Side-chain changes in a minibinder against interleukin-24

The binder covered a mostly helical surface of primate interleukin-24. One part was a leucine-rich stretch near the N-terminus. The other was the C-terminal helix and tail, which mix charged and aromatic side chains, with a short helix and its loops alongside.

Target sequence: MASRMRMATLTCLSLLLLWIQVPGAQGQKFQFGPCQVKGVVPQKLWEAFWAVKDTMQAQDNVTSVRLLHQEVLQNVSAAESCYLVHSLLEFYLKTVFKNYHDRTAEVRTLKSFSTLANNFILIVSQLQPSQENEMFAIRDSAHRRFLLFRRAFKQLDMEAALTKALGEVDVLLTWMQKFYKF

Starting binder, 68 residues: QSFAEQLEVLSVFIDEALGDPEFAASYREVKAEYERAKAAGEESEEQVQRRYLFNVVPDLLFYFRMNQ

Here is the predicted structure of the unmutated complex.
Amino acid sequence: MASRMRMATLTCLSLLLLWIQVPGAQGQKFQFGPCQVKGVVPQKLWEAFWAVKDTMQAQDNVTSVRLLHQEVLQNVSAAESCYLVHSLLEFYLKTVFKNYHDRTAEVRTLKSFSTLANNFILIVSQLQPSQENEMFAIRDSAHRRFLLFRRAFKQLDMEAALTKALGEVDVLLTWMQKFYKF
Amino acid sequence: QSFAEQLEVLSVFIDEALGDPEFAASYREVKAEYERAKAAGEESEEQVQRRYLFNVVPDLLFYFRMNQ
């Protein structure tokens, strides 16, 4: 009962997300603290993931484990967000998408994840996290959050970890959207 | 589906998610901005409503995914 209601709720919210569109306004951007990202909009990210969402989430057989759990993403400050999003997107690009691409022949999912990867590259190319000493405590806090995520990933075998990480892209995108400004 | 109908469905989800302090804080800000924009009258009612949904729906999805 509760599990079926949760799935219906998630489906309803996902459909509403696809239906809602903000008319193109000049200057729309992600603002991750001091880091500004233009030219990538949440709708394009969601459309790419939506094509593979059910496939990836149905393949996740280890539902008791969450990679992007509360200690990773809850109460992230604006200052932390640039460091954290940079680390998470780099990991998706260099580990998750790369290893999935190397292990699968399914054309439809590869195309969707290539689209996601291209957009993540555009985001990462515009992130310039500060390397100044005054930011070391904030950088280190964001890094500790990232290490929790990476440790959870490494506790699973690679196939299960990749499937779970790809299925959790909706969590990642909802968190990133908190920083999208008009 | 009308905005009023969408709100009716969302109100059930919002009521549950309000028990989470992070969602509650975010929702308070989103609702305050919705009310300010509506009162200002500088945007169409439809634009204000779409921005409200754009901000609320991802926060709800985040809450329900994190508590799955």

Nothing was measured in a lab: the structures were predicted, and each outcome was called from the computed quality of the interface. Every step was made on the best design so far, called the template, and compared with it.

The first step, F62Y with F64Y, ranked far lower. Both sit in binder helix 3, where F62 had rested against target L73, T174, W175 and K178, and F64 against target R6, T9 and L13. The variant could not be placed reliably. Burying a hydroxyl without a partner is costly, which may explain trouble at either site.

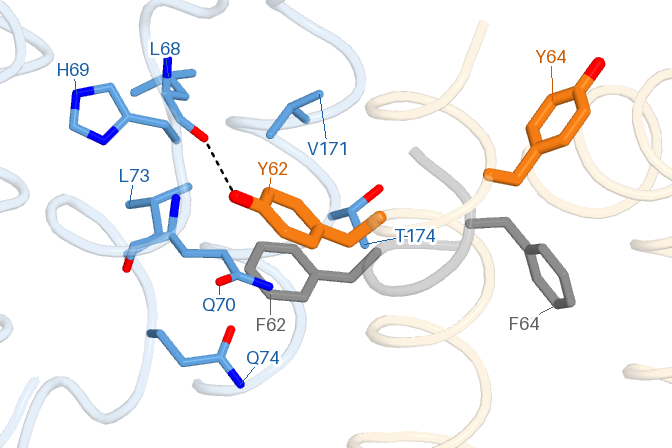
F62Y and F64Y with target residues including L73, Q74 and T174; old side chains are gray, new ones orange and the target blue. Dashes in these pictures mark polar contacts in a single prediction; only those that persist from model to model count as bonds in the text.

F64R with R65F also came out far lower, with no dependable binding mode. Binder R65 had formed a salt bridge with target D170 and a hydrogen bond to the backbone of target G167. Phenylalanine can do neither, while arginine at 64 would bring positive charge near target R6. Either could have been responsible.

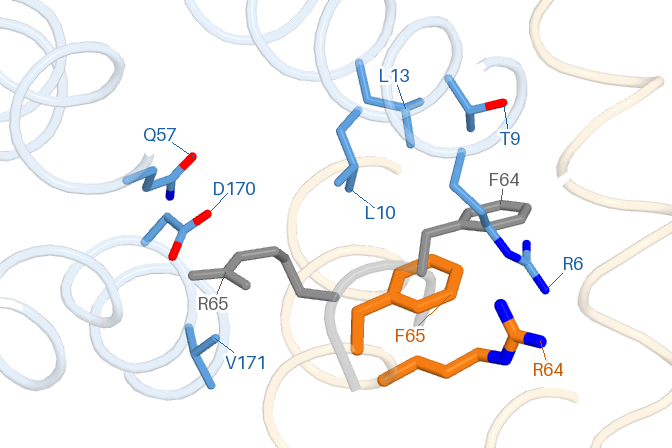
F64R and R65F laid onto the earlier pose, with target R6, T9, L13 and D170.

V9K ranked lower. This helix 1 valine had only grazed target C12, yet the variant's placement became uncertain. So slight a contact does not explain the result.

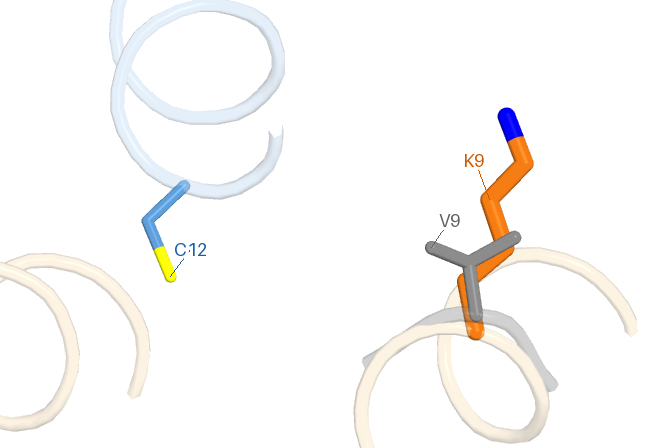
V9K beside target C12.

E22H with R51W fell far below the template. Binder E22, in helix 2, had touched target Q74 and hydrogen-bonded to the backbone of target N75, while R51 in helix 3 lay against target F182. No reliable arrangement emerged to show whether either ring could substitute.

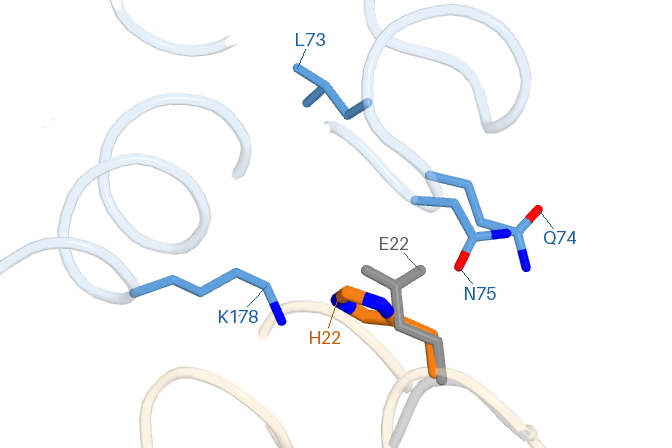
E22H laid onto the earlier pose, with target L73, Q74, N75 and K178.

E22M alone ranked far lower too, again without a settled pose. Methionine keeps a long side chain but lacks the carboxylate. Since histidine also lacks it, the acid probably mattered at this polar edge of the site.

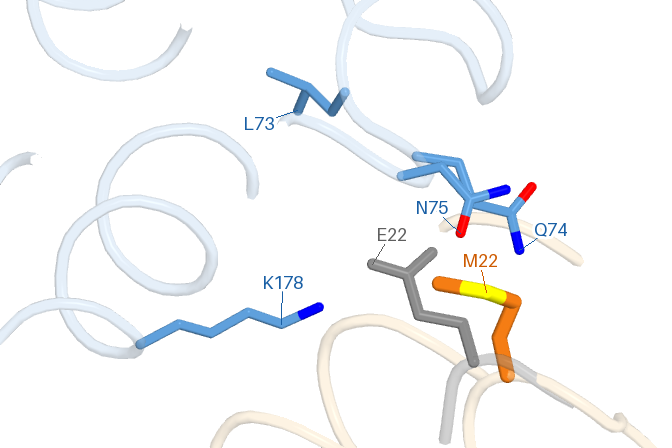
E22M with target L73, Q74, N75 and K178.

S26D with V57T ranked higher and became the template. In helix 2, S26 had made no steady contact, whereas D26 formed a salt bridge with target K178, and binder D59 lost its own bridge to that lysine. In helix 3, V57 had touched target L13, L16, L17 and I20, while the more polar threonine kept only L16 and L17. The new charge pair is a plausible source of the gain, though neither change was tested alone.

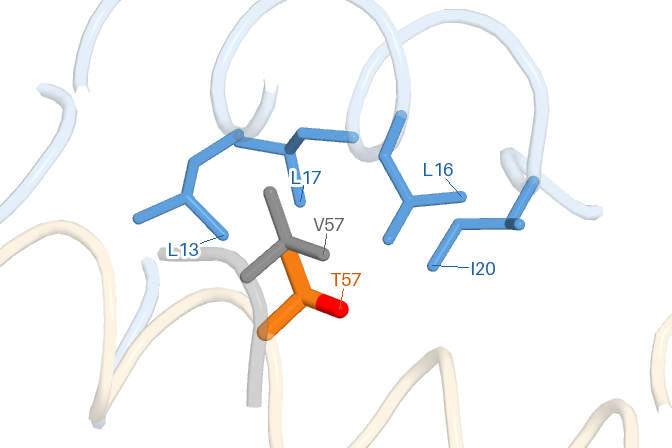
V57T with target L13, L16, L17 and I20.

S44P with P58S ranked far higher, and both were kept. Binder position 44 lies in a loop and had no steady target contact either way. In helix 3, P58 had touched target L17 and Q177. Serine retained only Q177, but binder F54 gained contacts with target L17, P42 and Q43 while losing Y180. Removing a mid-helix proline restores a backbone hydrogen-bond donor and may have let F54 seat better. A stiffer loop could also have contributed.

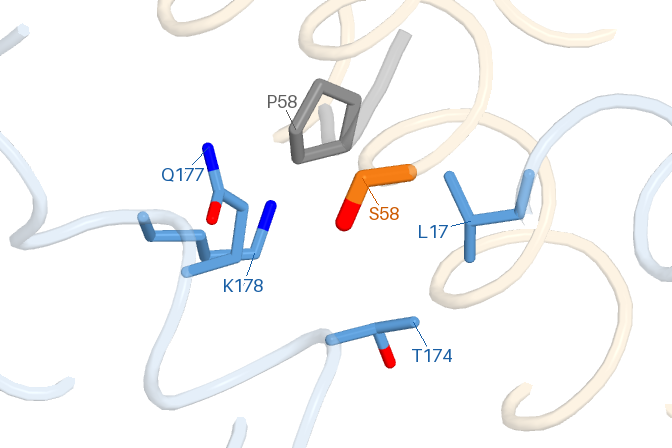
P58S with target L17, T174, Q177 and K178.

R50E with M66V left the ranking about level, so the template stayed. Both are in helix 3. Binder R50 had hydrogen-bonded to the backbone of target Q21, and glutamate merely brushed that loop. Binder M66 had touched target H69 and Q70, while valine kept Q70 and made a backbone hydrogen bond to target R66. Neither original side chain seemed essential.

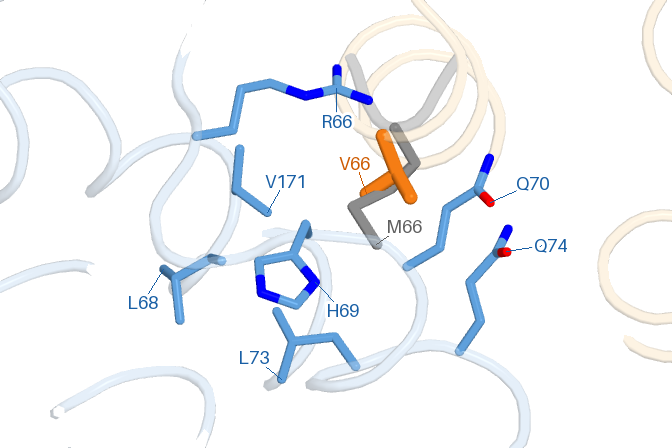
M66V with target R66, H69, Q70 and Q74.

F54S with M66H ranked far lower, and the complex was no longer predicted with confidence. Binder F54 had nestled among target L17, I20, V22, P42, Q43, Q177 and F182. Serine would leave most of that space empty, which is the likelier cause, although histidine at 66 may have added to it.

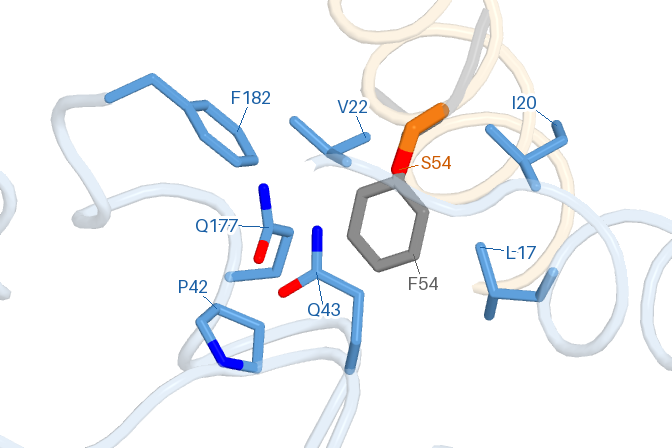
F54S laid onto the earlier pose, with target L17, I20, V22, P42, Q43, Q177 and F182.

N55K moved the design higher and was carried forward. The helix 3 asparagine had hydrogen-bonded to target Q177. Lysine bonded to the backbones of target Q177 and Y180 and lay along F182. Its reach and positive tip probably suited the carbonyls exposed where the target's helix ends. Binder E29 also gained a salt bridge with target K181, and binder S58 a hydrogen bond to target Q177.

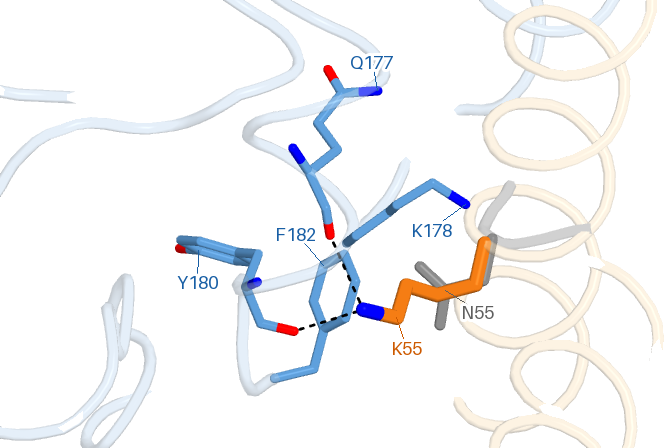
N55K with target Q177, K178, Y180 and F182.

K55H with D59L ranked lower. Histidine kept only the bond to the backbone of target Y180. Binder D59, in helix 3, was by then paired with target K178 again, and leucine could touch that lysine but not balance its charge. The pose shifted, and binder F13 lost target T9 and L13. Weaker polar anchoring at either changed site could account for this.

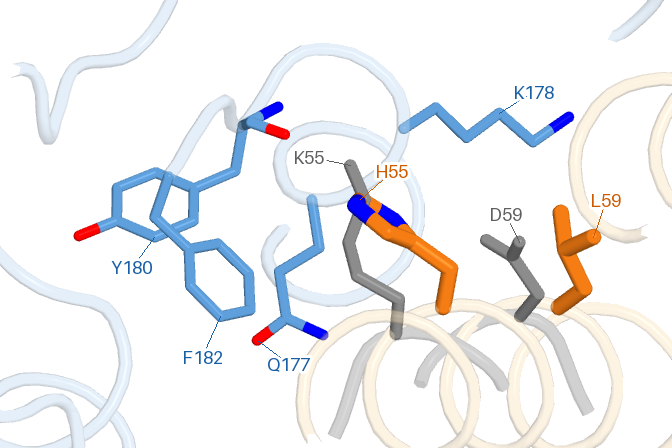
K55H and D59L with target Q177, K178, Y180 and F182.

Q47M with Q68Y made no real difference to the ranking and was not kept. Methionine in helix 3 reached target P23, where glutamine had made no steady contact. Tyrosine at the binder's C-terminus kept the contact with target R6 and added target L10. Extra contact at these margins apparently counted for little.

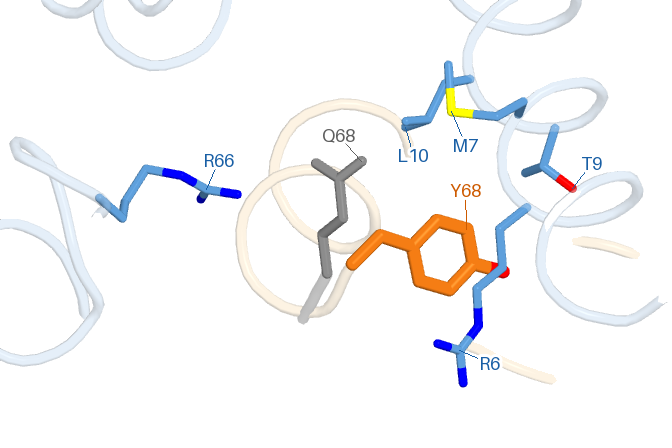
Q68Y with target R6, M7, T9, L10 and R66.

D59E ranked about the same, leaving the template in place. The longer acid preserved the salt bridge with target K178 and lay against its side chain, though binder E29 lost its bridge to target K181. Charge seemed more relevant than length here.

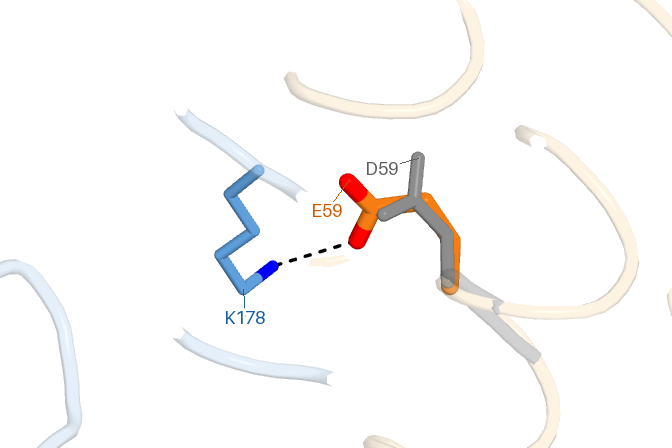
D59E beside target K178.

L60F with M66Y dropped far lower, with no trustworthy placement. In helix 3, L60 had touched target L13, and M66 had lain against target H69, Q70 and Q74. Either ring may have been too bulky. Crowding at binder position 66 would fit the histidine and valine results, but all of those changes came in pairs.

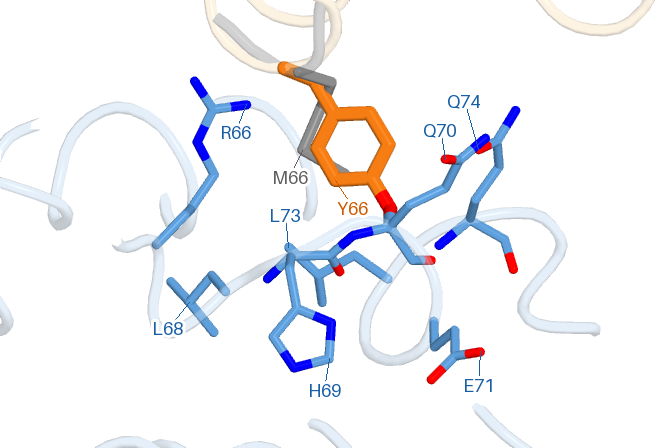
M66Y with target H69, Q70, L73 and Q74.

Q1P with T57V ranked level with the template and was set aside. Neither residue at the binder's first position made steady contact. Threonine at 57 now touched target L13, L16 and L17, and valine added I20. The hydroxyl therefore looked dispensable, which hints that D26 drove the earlier gain.

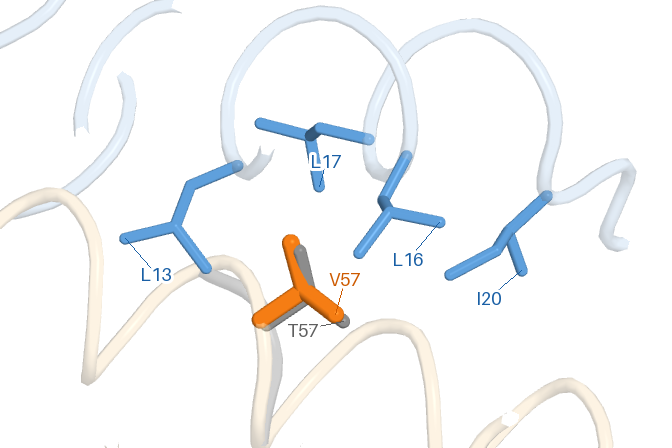
T57V with target L13, L16, L17 and I20.

T57R with Q68E ranked lower. Of the three target leucines, arginine kept only L16, and binder F13 lost target C12 and L13. Glutamate traded the contact with target R6 for a salt bridge to target R66. A long, charged side chain probably fitted the leucine patch poorly, although its effect was not isolated.

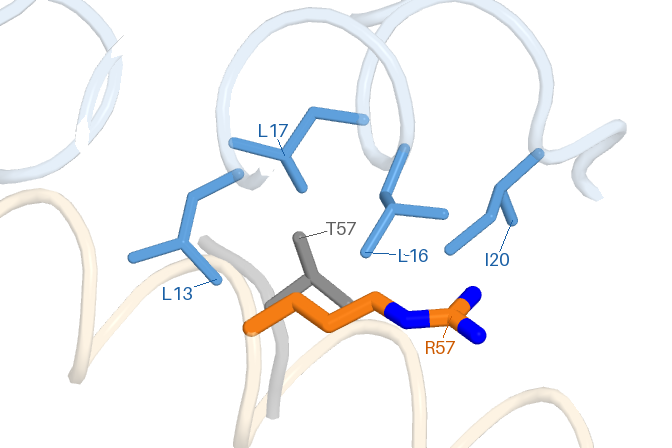
T57R with target L13, L16, L17 and I20.

The best design carried S26D, S44P, N55K, V57T and P58S. It ranked far higher than the start and had a confidently predicted interface.

Final sequence: QSFAEQLEVLSVFIDEALGDPEFAADYREVKAEYERAKAAGEEPEEQVQRRYLFKVTSDLLFYFRMNQ

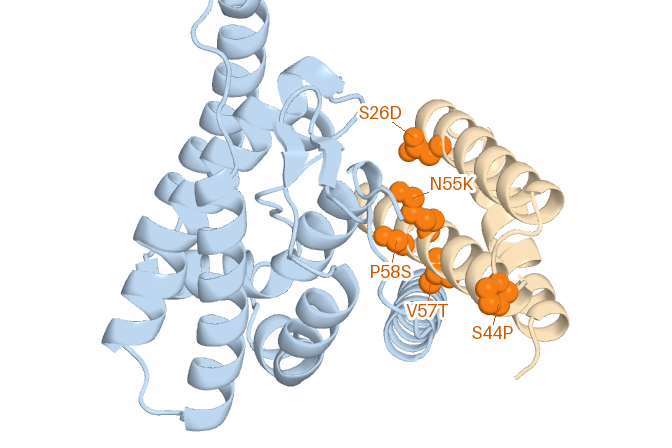
The final complex, with the target pale blue, the binder pale orange and side chains that differ from the start as orange spheres.

For this target, the predictions favor a hydrophobic core carried mainly by binder helix 3. F54 fills the pocket around target L17, I20 and F182, and F62 sits against target L73 and W175. Binder F13, L60, L61 and F64 gather around target L13, next to a compact threonine or valine at 57.

Around that core, the predictions favor acids at binder positions 26 and 59 for target K178, and glutamate at 22 for the loop at target N75. They also favor lysine at 55 for the target's C-terminal backbone and arginine at 65 for target D170. Serine at 58 with proline at 44 was preferred as a pair.

The clearest things to avoid are removing the acid at binder position 22 and putting lysine at 9. On the weaker evidence of paired changes, the predictions also argue against shrinking F54, adding charge or hydroxyls at 62 or 64, placing arginine at 57, and putting rings at 60 or 66.